Mutating a nanobody against a Halobaculum protein

The target is a halobacterial output domain-containing protein from Halobaculum.

Target sequence: MSPNTIHRIVSAVADKKGVPPEQLDPRLGEVVDPDSLTTVFKNTSGYVTFDYDGYTVTVGDDGTVDVERYR

Starting nanobody, numbered sequentially along its chain: QWQLVESGGGLVQAGGSLRLSCTASGFTFSDMSMGWYRQTAGNEREWVAFIIDENILIYADSVKGRFTISRDNAKNTVYLQMNSLKPEDTAVYYCAAGNKYGISINPDGMKYWGQGTPVTVSS

Modelled complex:
Amino acid sequence: MSPNTIHRIVSAVADKKGVPPEQLDPRLGEVVDPDSLTTVFKNTSGYVTFDYDGYTVTVGDDGTVDVERYR
Amino acid sequence: QWQLVESGGGLVQAGGSLRLSCTASGFTFSDMSMGWYRQTAGNEREWVAFIIDENILIYADSVKGRFTISRDNAKNTVYLQMNSLKPEDTAVYYCAAGNKYGISINPDGMKYWGQGTPVTVSS
Repeated sequence: MSPNTIHRIVSAVADKKGVPPEQLDPRLGEVVDPDSLTTVFKNTSGYVTFDYDGYTVTVGDDGTVDVERYR
Repeated sequence: QWQLVESGGGLVQAGGSLRLSCTASGFTFSDMSMGWYRQTAGNEREWVAFIIDENILIYADSVKGRFTISRDNAKNTVYLQMNSLKPEDTAVYYCAAGNKYGISINPDGMKYWGQGTPVTVSS
């Protein structure tokens, strides 16, 4: 994963919520460790799923981001 | 003294399901991240799934869409629901506990290990 993945997560959630990224609360770093997220699959293949700001986010090791409404 | 006890393993036909459980004692369960690993004879343990808290779930691509990890902190228990099982899933499955404060799946970083529960998937 690359640093651009963090930007993709924030942009995808902000788009779903209909707000600028600056208005997301909490900030992504308060929910997950961004450095750990970008390095967790260095020697393996996998994906991470977590809840962020009312959405379920799924992030693949290729940096693919999927966002669905949590509730 | 700490303990991790796995259960729920066994023999199942391909396409079937099993639910593994791992019950913890002797440490503060809610402070630990929990994971499932598997090992075949002659090979190193391989990561399967990991859960930091109820919210952050991490899976190997080999189990995508088939396995679900969850935890119940009130029961000090982590679960692995295994669906659509394949012969390649045959292994001894181990429960492990690690540091909650980062996303790490490296087996060398796990603090506590269970004894393992064997799973055999017949074709």

All structures and binding outcomes here are predictions, with no measurements behind them.

1. Problem: The starting nanobody is our reference. We mutate Ile58 to Ala in CDR2, and Ile103 to Leu and Ile105 to Val in CDR3. Ile58 contacts target Phe41 and Val48, Ile103 target Ser36 and Val40, and Ile105 target Val40. Is this mutant worth synthesizing for tighter binding? Solution: Probably not; predicted binding looks unchanged, and the reference stays. Ala58 keeps target Val48, Leu103 keeps target Ser36, and Val105 shifts to target Thr44. This surface seems to tolerate some reshuffling of nonpolar side chains.

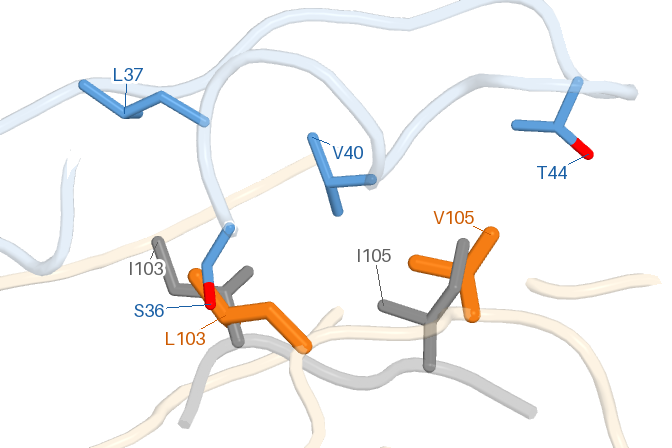
Ile103 to Leu and Ile105 to Val, with old side chains gray, new ones orange, and target Ser36, Leu37, Val40 and Thr44 blue. These views use one predicted model apiece and draw its polar contacts as dashes; the text goes by what most predictions agree on, which may be fewer bonds.

2. Problem: Take Ile56 to Val and Tyr59 to Phe in CDR2, with Ile103 to Met. Ile56 touches target Val32, Tyr59 lies against target Tyr47 with their backbones hydrogen-bonded, and Ile103 meets target Ser36 and Val40. May I ask whether this is bad news for binding? Solution: Neither good nor bad, by prediction, so we keep the reference. Val56 adds target Phe50 and Phe59 adds target Thr49, while Met103 only grazes the target. Contacts come and go elsewhere too, perhaps cancelling out.

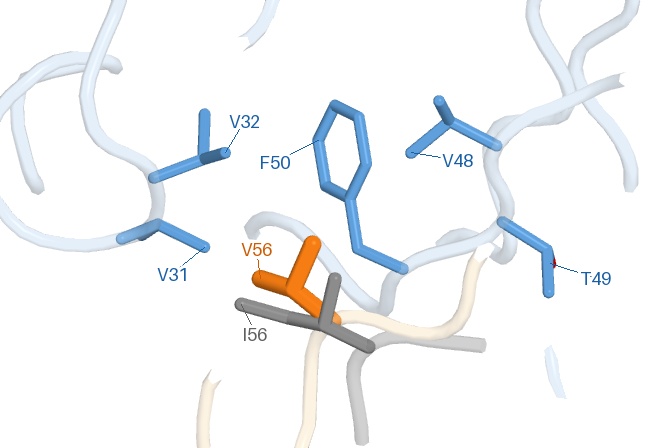
Ile56 to Val, with target Val31, Val32, Val48, Thr49 and Phe50.

3. Problem: Consider Ile56 to Leu, Leu57 to Lys and Tyr101 to Lys. Ile56 contacts target Val32, Leu57 pairs its backbone with target Thr49, and Tyr101 in CDR3 has no lasting contact. Quick check: gain, loss or wash? Solution: A predicted gain, and this becomes the reference. Leu56 reaches target Ser36, Leu37 and Phe50, Lys57 keeps the backbone bond, and Lys101 stays free. Leucine may better bridge the target's helix and strand, though no mutation is tested alone.

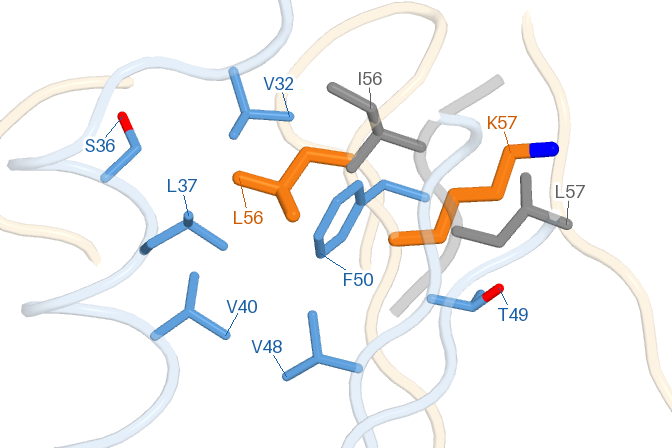
Ile56 to Leu and Leu57 to Lys, with target residues including Val32, Ser36, Leu37, Thr49 and Phe50.

4. Problem: We change Leu56 to Ser, Lys57 to Gln, Gly102 to Lys and Ile103 to Gln. The first two make the contacts just described, Gly102 brushes target Thr39, and Ile103 has a backbone hydrogen bond to target Asn43. Claim: this mutant beats the reference. Agree or disagree? Solution: Disagree; it is predicted to bind far worse, and we discard it. No reliable binding arrangement emerges. Losing the nonpolar bulk of Leu56 is one plausible cause.

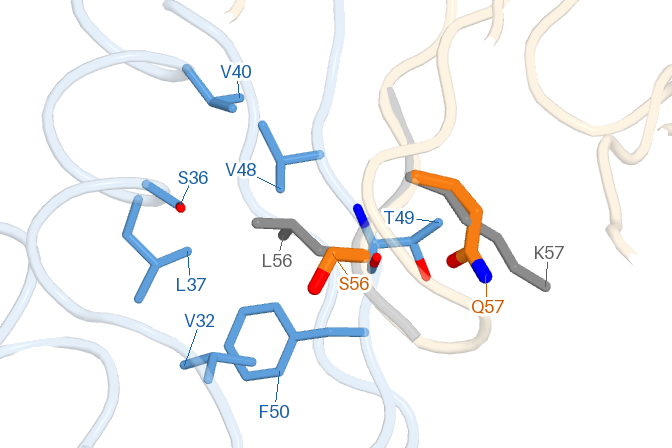
Leu56 to Ser and Lys57 to Gln, overlaid on the reference pose near target Ser36, Leu37, Thr49 and Phe50.

5. Problem: Try Ile52 to Leu, Asn55 to Gln, Tyr59 to Phe and Ile105 to Leu. In CDR2, Ile52 touches target Val40, while Asn55 contacts target Phe50 and Asp51, hydrogen-bonding to the latter's backbone. Tyr59 meets target Tyr47 and Thr49, and Ile105 grazes target Asn43. Is this an upgrade? Solution: No, a large predicted downgrade, so the reference stands. The mutant cannot be placed with confidence, leaving the cause unclear. Even conservative mutations may add up to a poor fit.

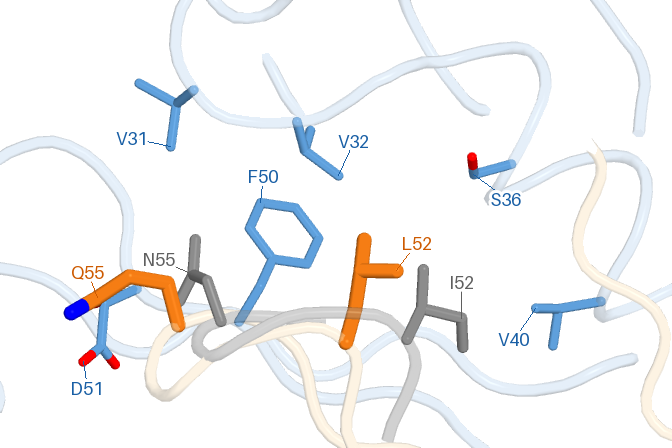
Asn55 to Gln and Ile52 to Leu, with target residues including Val40, Phe50 and Asp51.

6. Problem: Now combine Ile52 to Leu, Tyr59 to Thr and Gly102 to Arg. Ile52 rests on target Val40, Tyr59 on target Tyr47 and Thr49, and Gly102 lightly on target Thr39. Does this compromise binding? Solution: Yes, severely in the prediction, and we drop it. There is no dependable pose to inspect. Threonine may be too small to replace the aromatic ring, but Leu52, shared with the previous mutant, and Arg102 are also suspects.

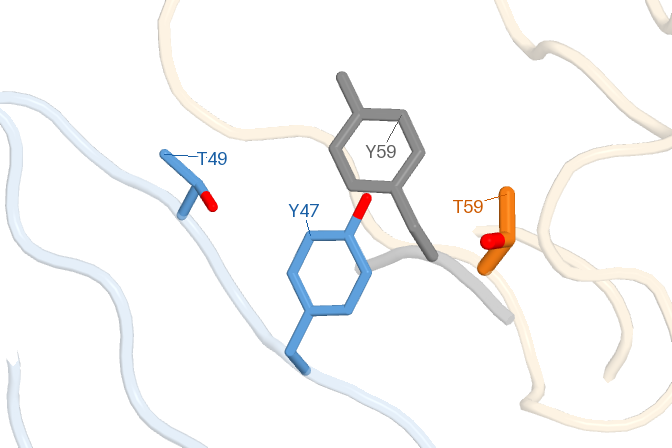
Tyr59 to Thr, with target Tyr47 and Thr49.

7. Problem: We mutate Asn55 to Asp, Tyr59 to Leu and Ile105 to Val. Asn55 sits against target Phe50 and Asp51, Tyr59 against target Tyr47 and Thr49, and Ile105 just reaches target Asn43. Would you synthesize this for tighter binding? Solution: No, it is expected to bind far worse, and the reference holds. Its placement is uncertain, but Asp55 could be repelled by target Asp51, and position 59 loses its ring.

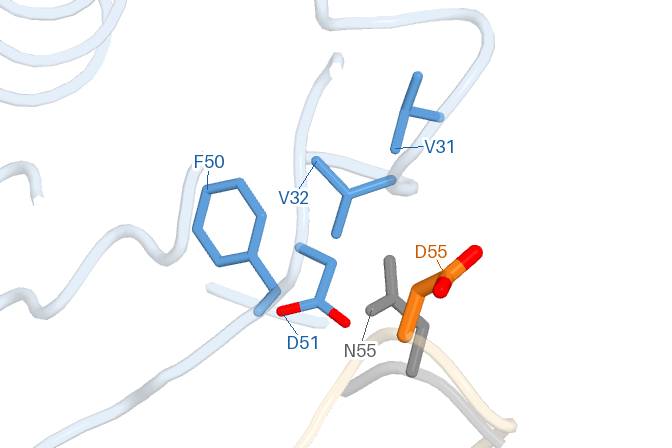
Asn55 to Asp, with target Val31, Val32, Phe50 and Asp51.

8. Problem: Take Asp31 to Lys in CDR1, Ile58 to Ala, Ile103 to Leu and Asn106 to Gly. Ile58 contacts target Val40 and Val48, Ile103 has its backbone bond to target Asn43, and the other two lack stable contacts. Is this, if I may ask, bad news? Solution: No, the prediction is good news, and we adopt this reference. Ala58 skims target Val40, Tyr47 and Val48, Leu103 skims target Thr39, and Lys31 and Gly106 remain unengaged. These light contacts do not explain the gain.

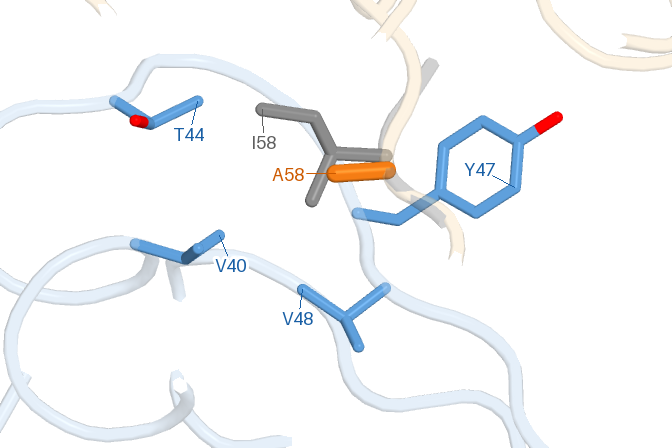
Ile58 to Ala, with target Val40, Thr44, Tyr47 and Val48.

9. Problem: Consider Asp53 to Thr, Asn55 to Thr and Ser104 to Ala. Only Asn55 steadily engages the target, at Phe50 and Asp51. Gain, loss or wash? Solution: A computed gain, carried forward as the reference. Thr55 touches target Asp51 without the old hydrogen bond. Lys57 now lies against target Thr49, and the nanobody's framework residues Trp47 and Asp61 meet target Phe41 and Ser45 respectively. Threonines may favor an extended CDR2, and removing a negative charge may suit this acidic target, but we cannot divide the credit.

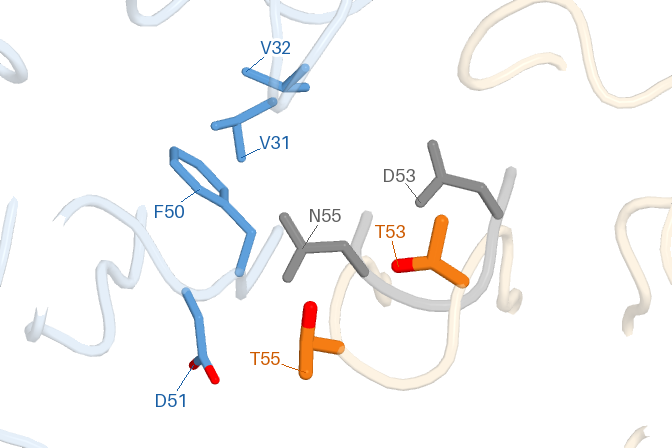
Asn55 to Thr and Asp53 to Thr, with target Val31, Val32, Phe50 and Asp51.

10. Problem: We change only Gly102 to Tyr, where glycine brushes target Asp33 and Ser36. Claim: this makes a better binder. Do you agree? Solution: Disagree; predicted binding is about equal, and glycine stays. Tyrosine makes the same faint contacts, suggesting that its ring finds no pocket to fill.

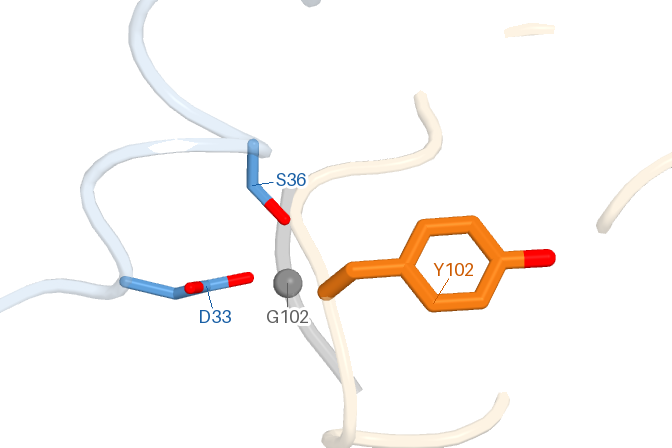
Gly102 to Tyr, with target Asp33 and Ser36.

11. Problem: Try Thr55 to Ser, Leu56 to Asp, Ala58 to Gly and Leu103 to Asp. In this reference, Thr55 contacts target Asp51, Leu56 target Val32 and Phe50, and Ala58 target Val48. Leu103 nestles among target Ser36, Leu37, Val40 and Val48, with a backbone hydrogen bond to that serine. An upgrade? Solution: No, a steep predicted downgrade, which we leave behind. No trustworthy complex emerges. Burying carboxylates against largely nonpolar patches is probably costly, and trimming the other two side chains may add to the loss.

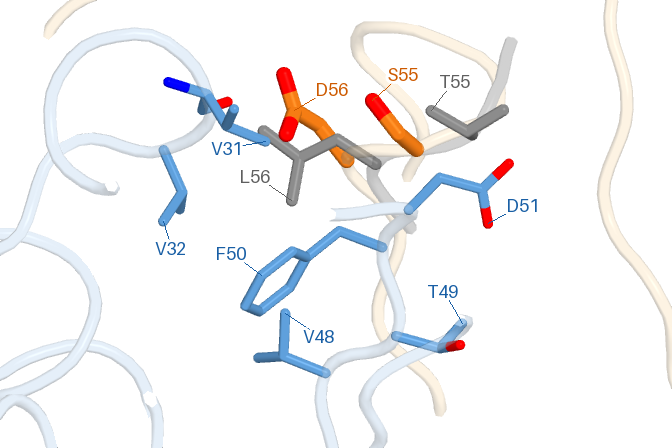
Leu56 to Asp and Thr55 to Ser, overlaid on the reference pose near target Val32, Phe50 and Asp51.

12. Problem: Take Lys57 to Ala alone. The lysine both leans on target Thr49 and pairs with its backbone. Does the mutation compromise binding? Solution: Yes, modelled binding is far worse, so lysine stays. Ala57 keeps the hydrogen bond but loses the packing. Elsewhere, Trp47 leaves target Phe41, Leu56 leaves target Val32, and nanobody Asp61 loses its backbone bond to target Ser45. A longer side chain here apparently helps seat the wider interface.

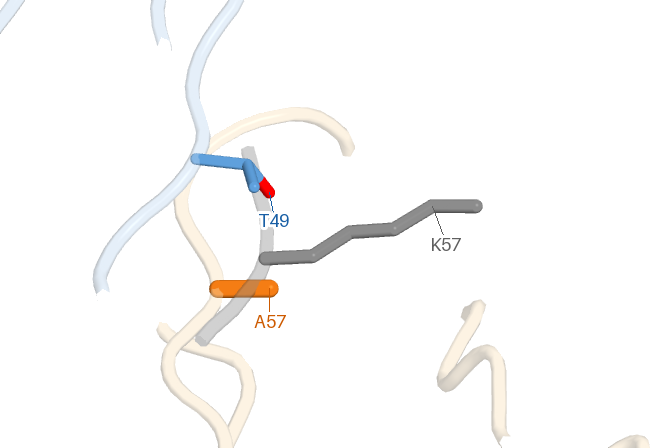
Lys57 to Ala, with target Thr49.

13. Problem: We mutate Thr55 to Arg, Tyr59 to His, Leu103 to Pro and Ile105 to Thr. Thr55 meets target Asp51, Tyr59 target Tyr47, Leu103 the patch around target Leu37, and Ile105 target Val40 and Phe41. Worth synthesizing for a tighter grip? Solution: No, predicted binding falls sharply, and we keep the reference. His59 preserves the tyrosine's contacts, but Arg55, Pro103 and Thr105 only graze the target. Losing CDR3's nonpolar hold on the target helix probably contributes.

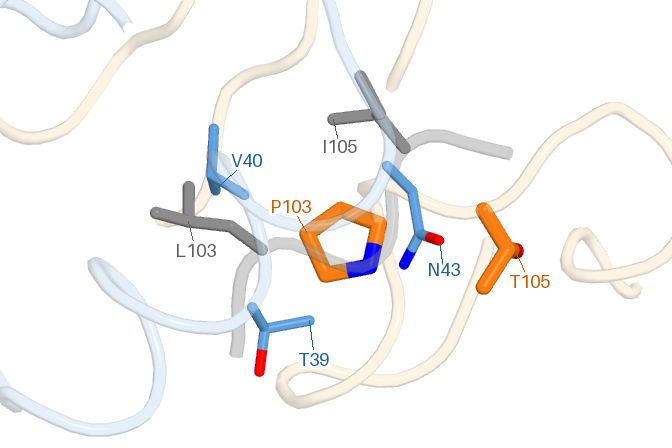
Leu103 to Pro and Ile105 to Thr, with the old binder overlaid on the new pose near target Thr39, Val40 and Asn43.

14. Problem: Consider Tyr59 to Trp. The tyrosine rests against target Tyr47 and bonds to its backbone. Might I ask whether this is bad news? Solution: Yes, computed binding is worse, and tyrosine stays. Trp59 retains both interactions, but Leu56 loses target Phe50, Lys57 its packing against target Thr49, and nanobody Asp61 target Gly46. The larger ring may nudge its neighbors away from the target strand.

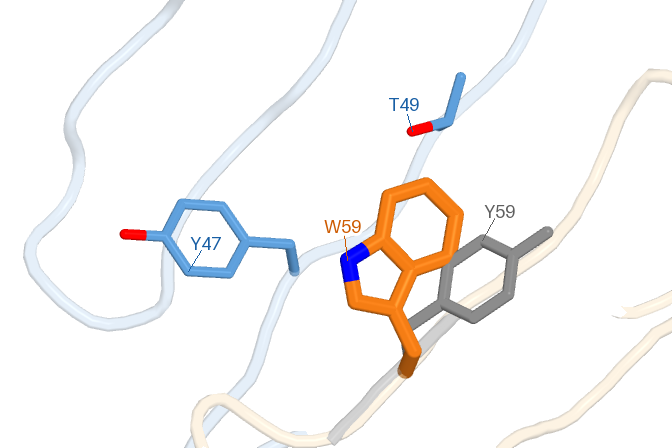
Tyr59 to Trp, with target Tyr47 and Thr49.

15. Problem: Combine Lys57 to Met, Gly98 to Lys, Gly102 to Lys and Ile105 to Pro. Lys57 engages target Thr49, Gly98 in CDR3 has no regular partner, Gly102 brushes target Asp33 and Ser36, and Ile105 covers target Val40 and Phe41. A quick check: gain, loss or wash? Solution: A predicted wash, leaving the reference unchanged. Met57 keeps both interactions with target Thr49, hinting that length matters more than charge. Pro105 retains target Val40, Lys102 grazes target Ser36, and Lys98 stays free. Leu103 loses target Ser36 and Leu37 without an evident net cost.

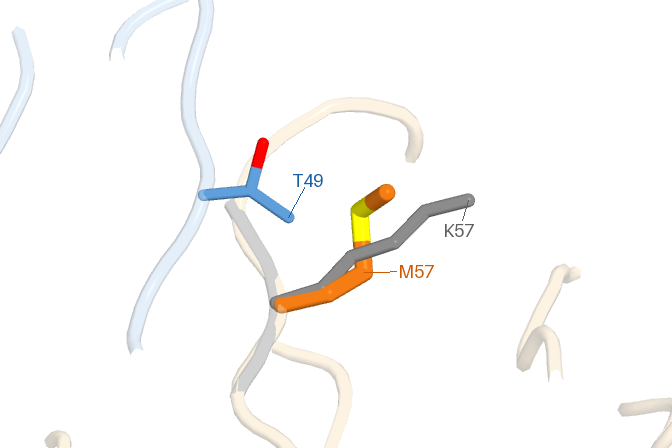
Lys57 to Met, with target Thr49.

16. Problem: Try Thr55 to Tyr, Gly102 to Val and Ile105 to Arg. Thr55 touches target Asp51, Gly102 skims target Asp33 and Ser36, and Ile105 lies on target Val40 and Phe41. Claim: this mutant binds better. Agree or disagree? Solution: Disagree; it is predicted to bind far worse and is set aside. Tyr55 gains a backbone bond with target Asp51, but Val102 and Arg105 merely brush target Thr39 and Asn43 respectively, and Trp47 loses target Phe41. Charged arginine probably suits the isoleucine's nonpolar site poorly, though it is not tested alone.

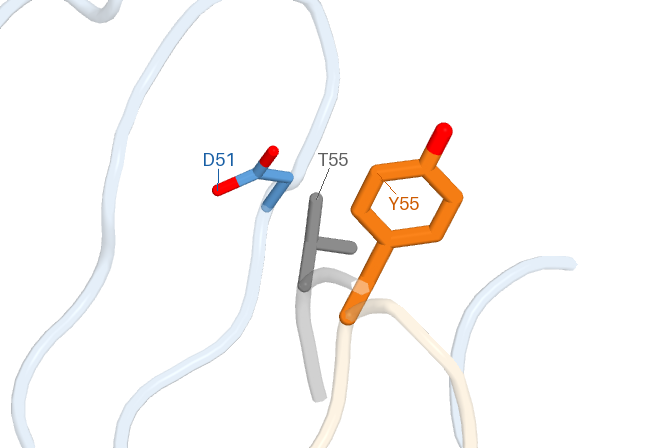
Thr55 to Tyr, with target Asp51.

17. Problem: We change Ile52 to Val, at a CDR2 position that has no persistent target contact in this reference. Is it an upgrade? Solution: Yes, a predicted upgrade, and it becomes the reference. Val52 has no stable contact either, so contacts do not explain the result. The smaller side chain might let the binding loops settle more comfortably.

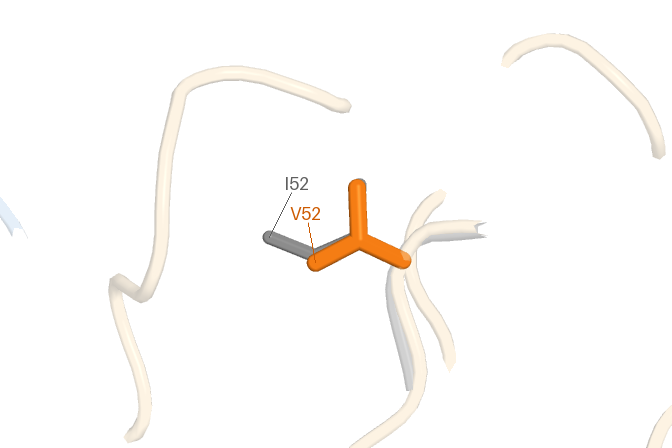
Ile52 to Val, with no target residue near enough to draw.

The best design overall is mutant 17, predicted to bind far better than the starting nanobody: QWQLVESGGGLVQAGGSLRLSCTASGFTFSKMSMGWYRQTAGNEREWVAFIVTETLKAYADSVKGRFTISRDNAKNTVYLQMNSLKPEDTAVYYCAAGNKKGLAIGPDGMKYWGQGTPVTVSS

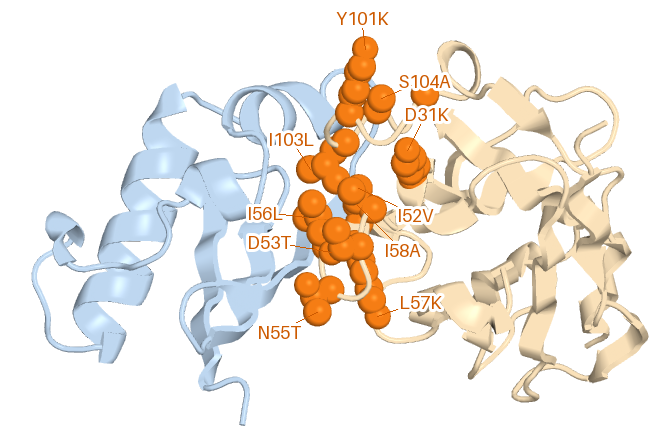
The whole final complex, with the target pale blue, the nanobody pale orange, and side chains that differ from the start as orange spheres.

What, then, does this target want? The predictions favor a CDR2 that pairs with its strand, through backbone bonds from nanobody Lys57 to target Thr49 and nanobody Tyr59 to target Tyr47. They favor a long side chain at 57, Lys or perhaps Met, and a tyrosine-sized ring at 59. Around these sit Thr55 against target Asp51, nonpolar Leu56 against target Val32 and Phe50, and small Ala58 against target Val48, each adopted alongside other mutations. Away from the contacts, Val is preferred to Ile at nanobody position 52.

On the target helix, around Leu37, Val40 and Phe41, the predictions favor nonpolar CDR3 residues such as Leu103 and Ile105. The nanobody's framework adds contacts through Trp47, Asp61 and Lys64, none of them varied here. The clearest things to avoid are Ala at 57 and Trp at 59, each predicted to weaken binding by itself. The combined mutants also caution, less directly, against Asp at 55 and against polar or charged side chains at 56, 103 and 105.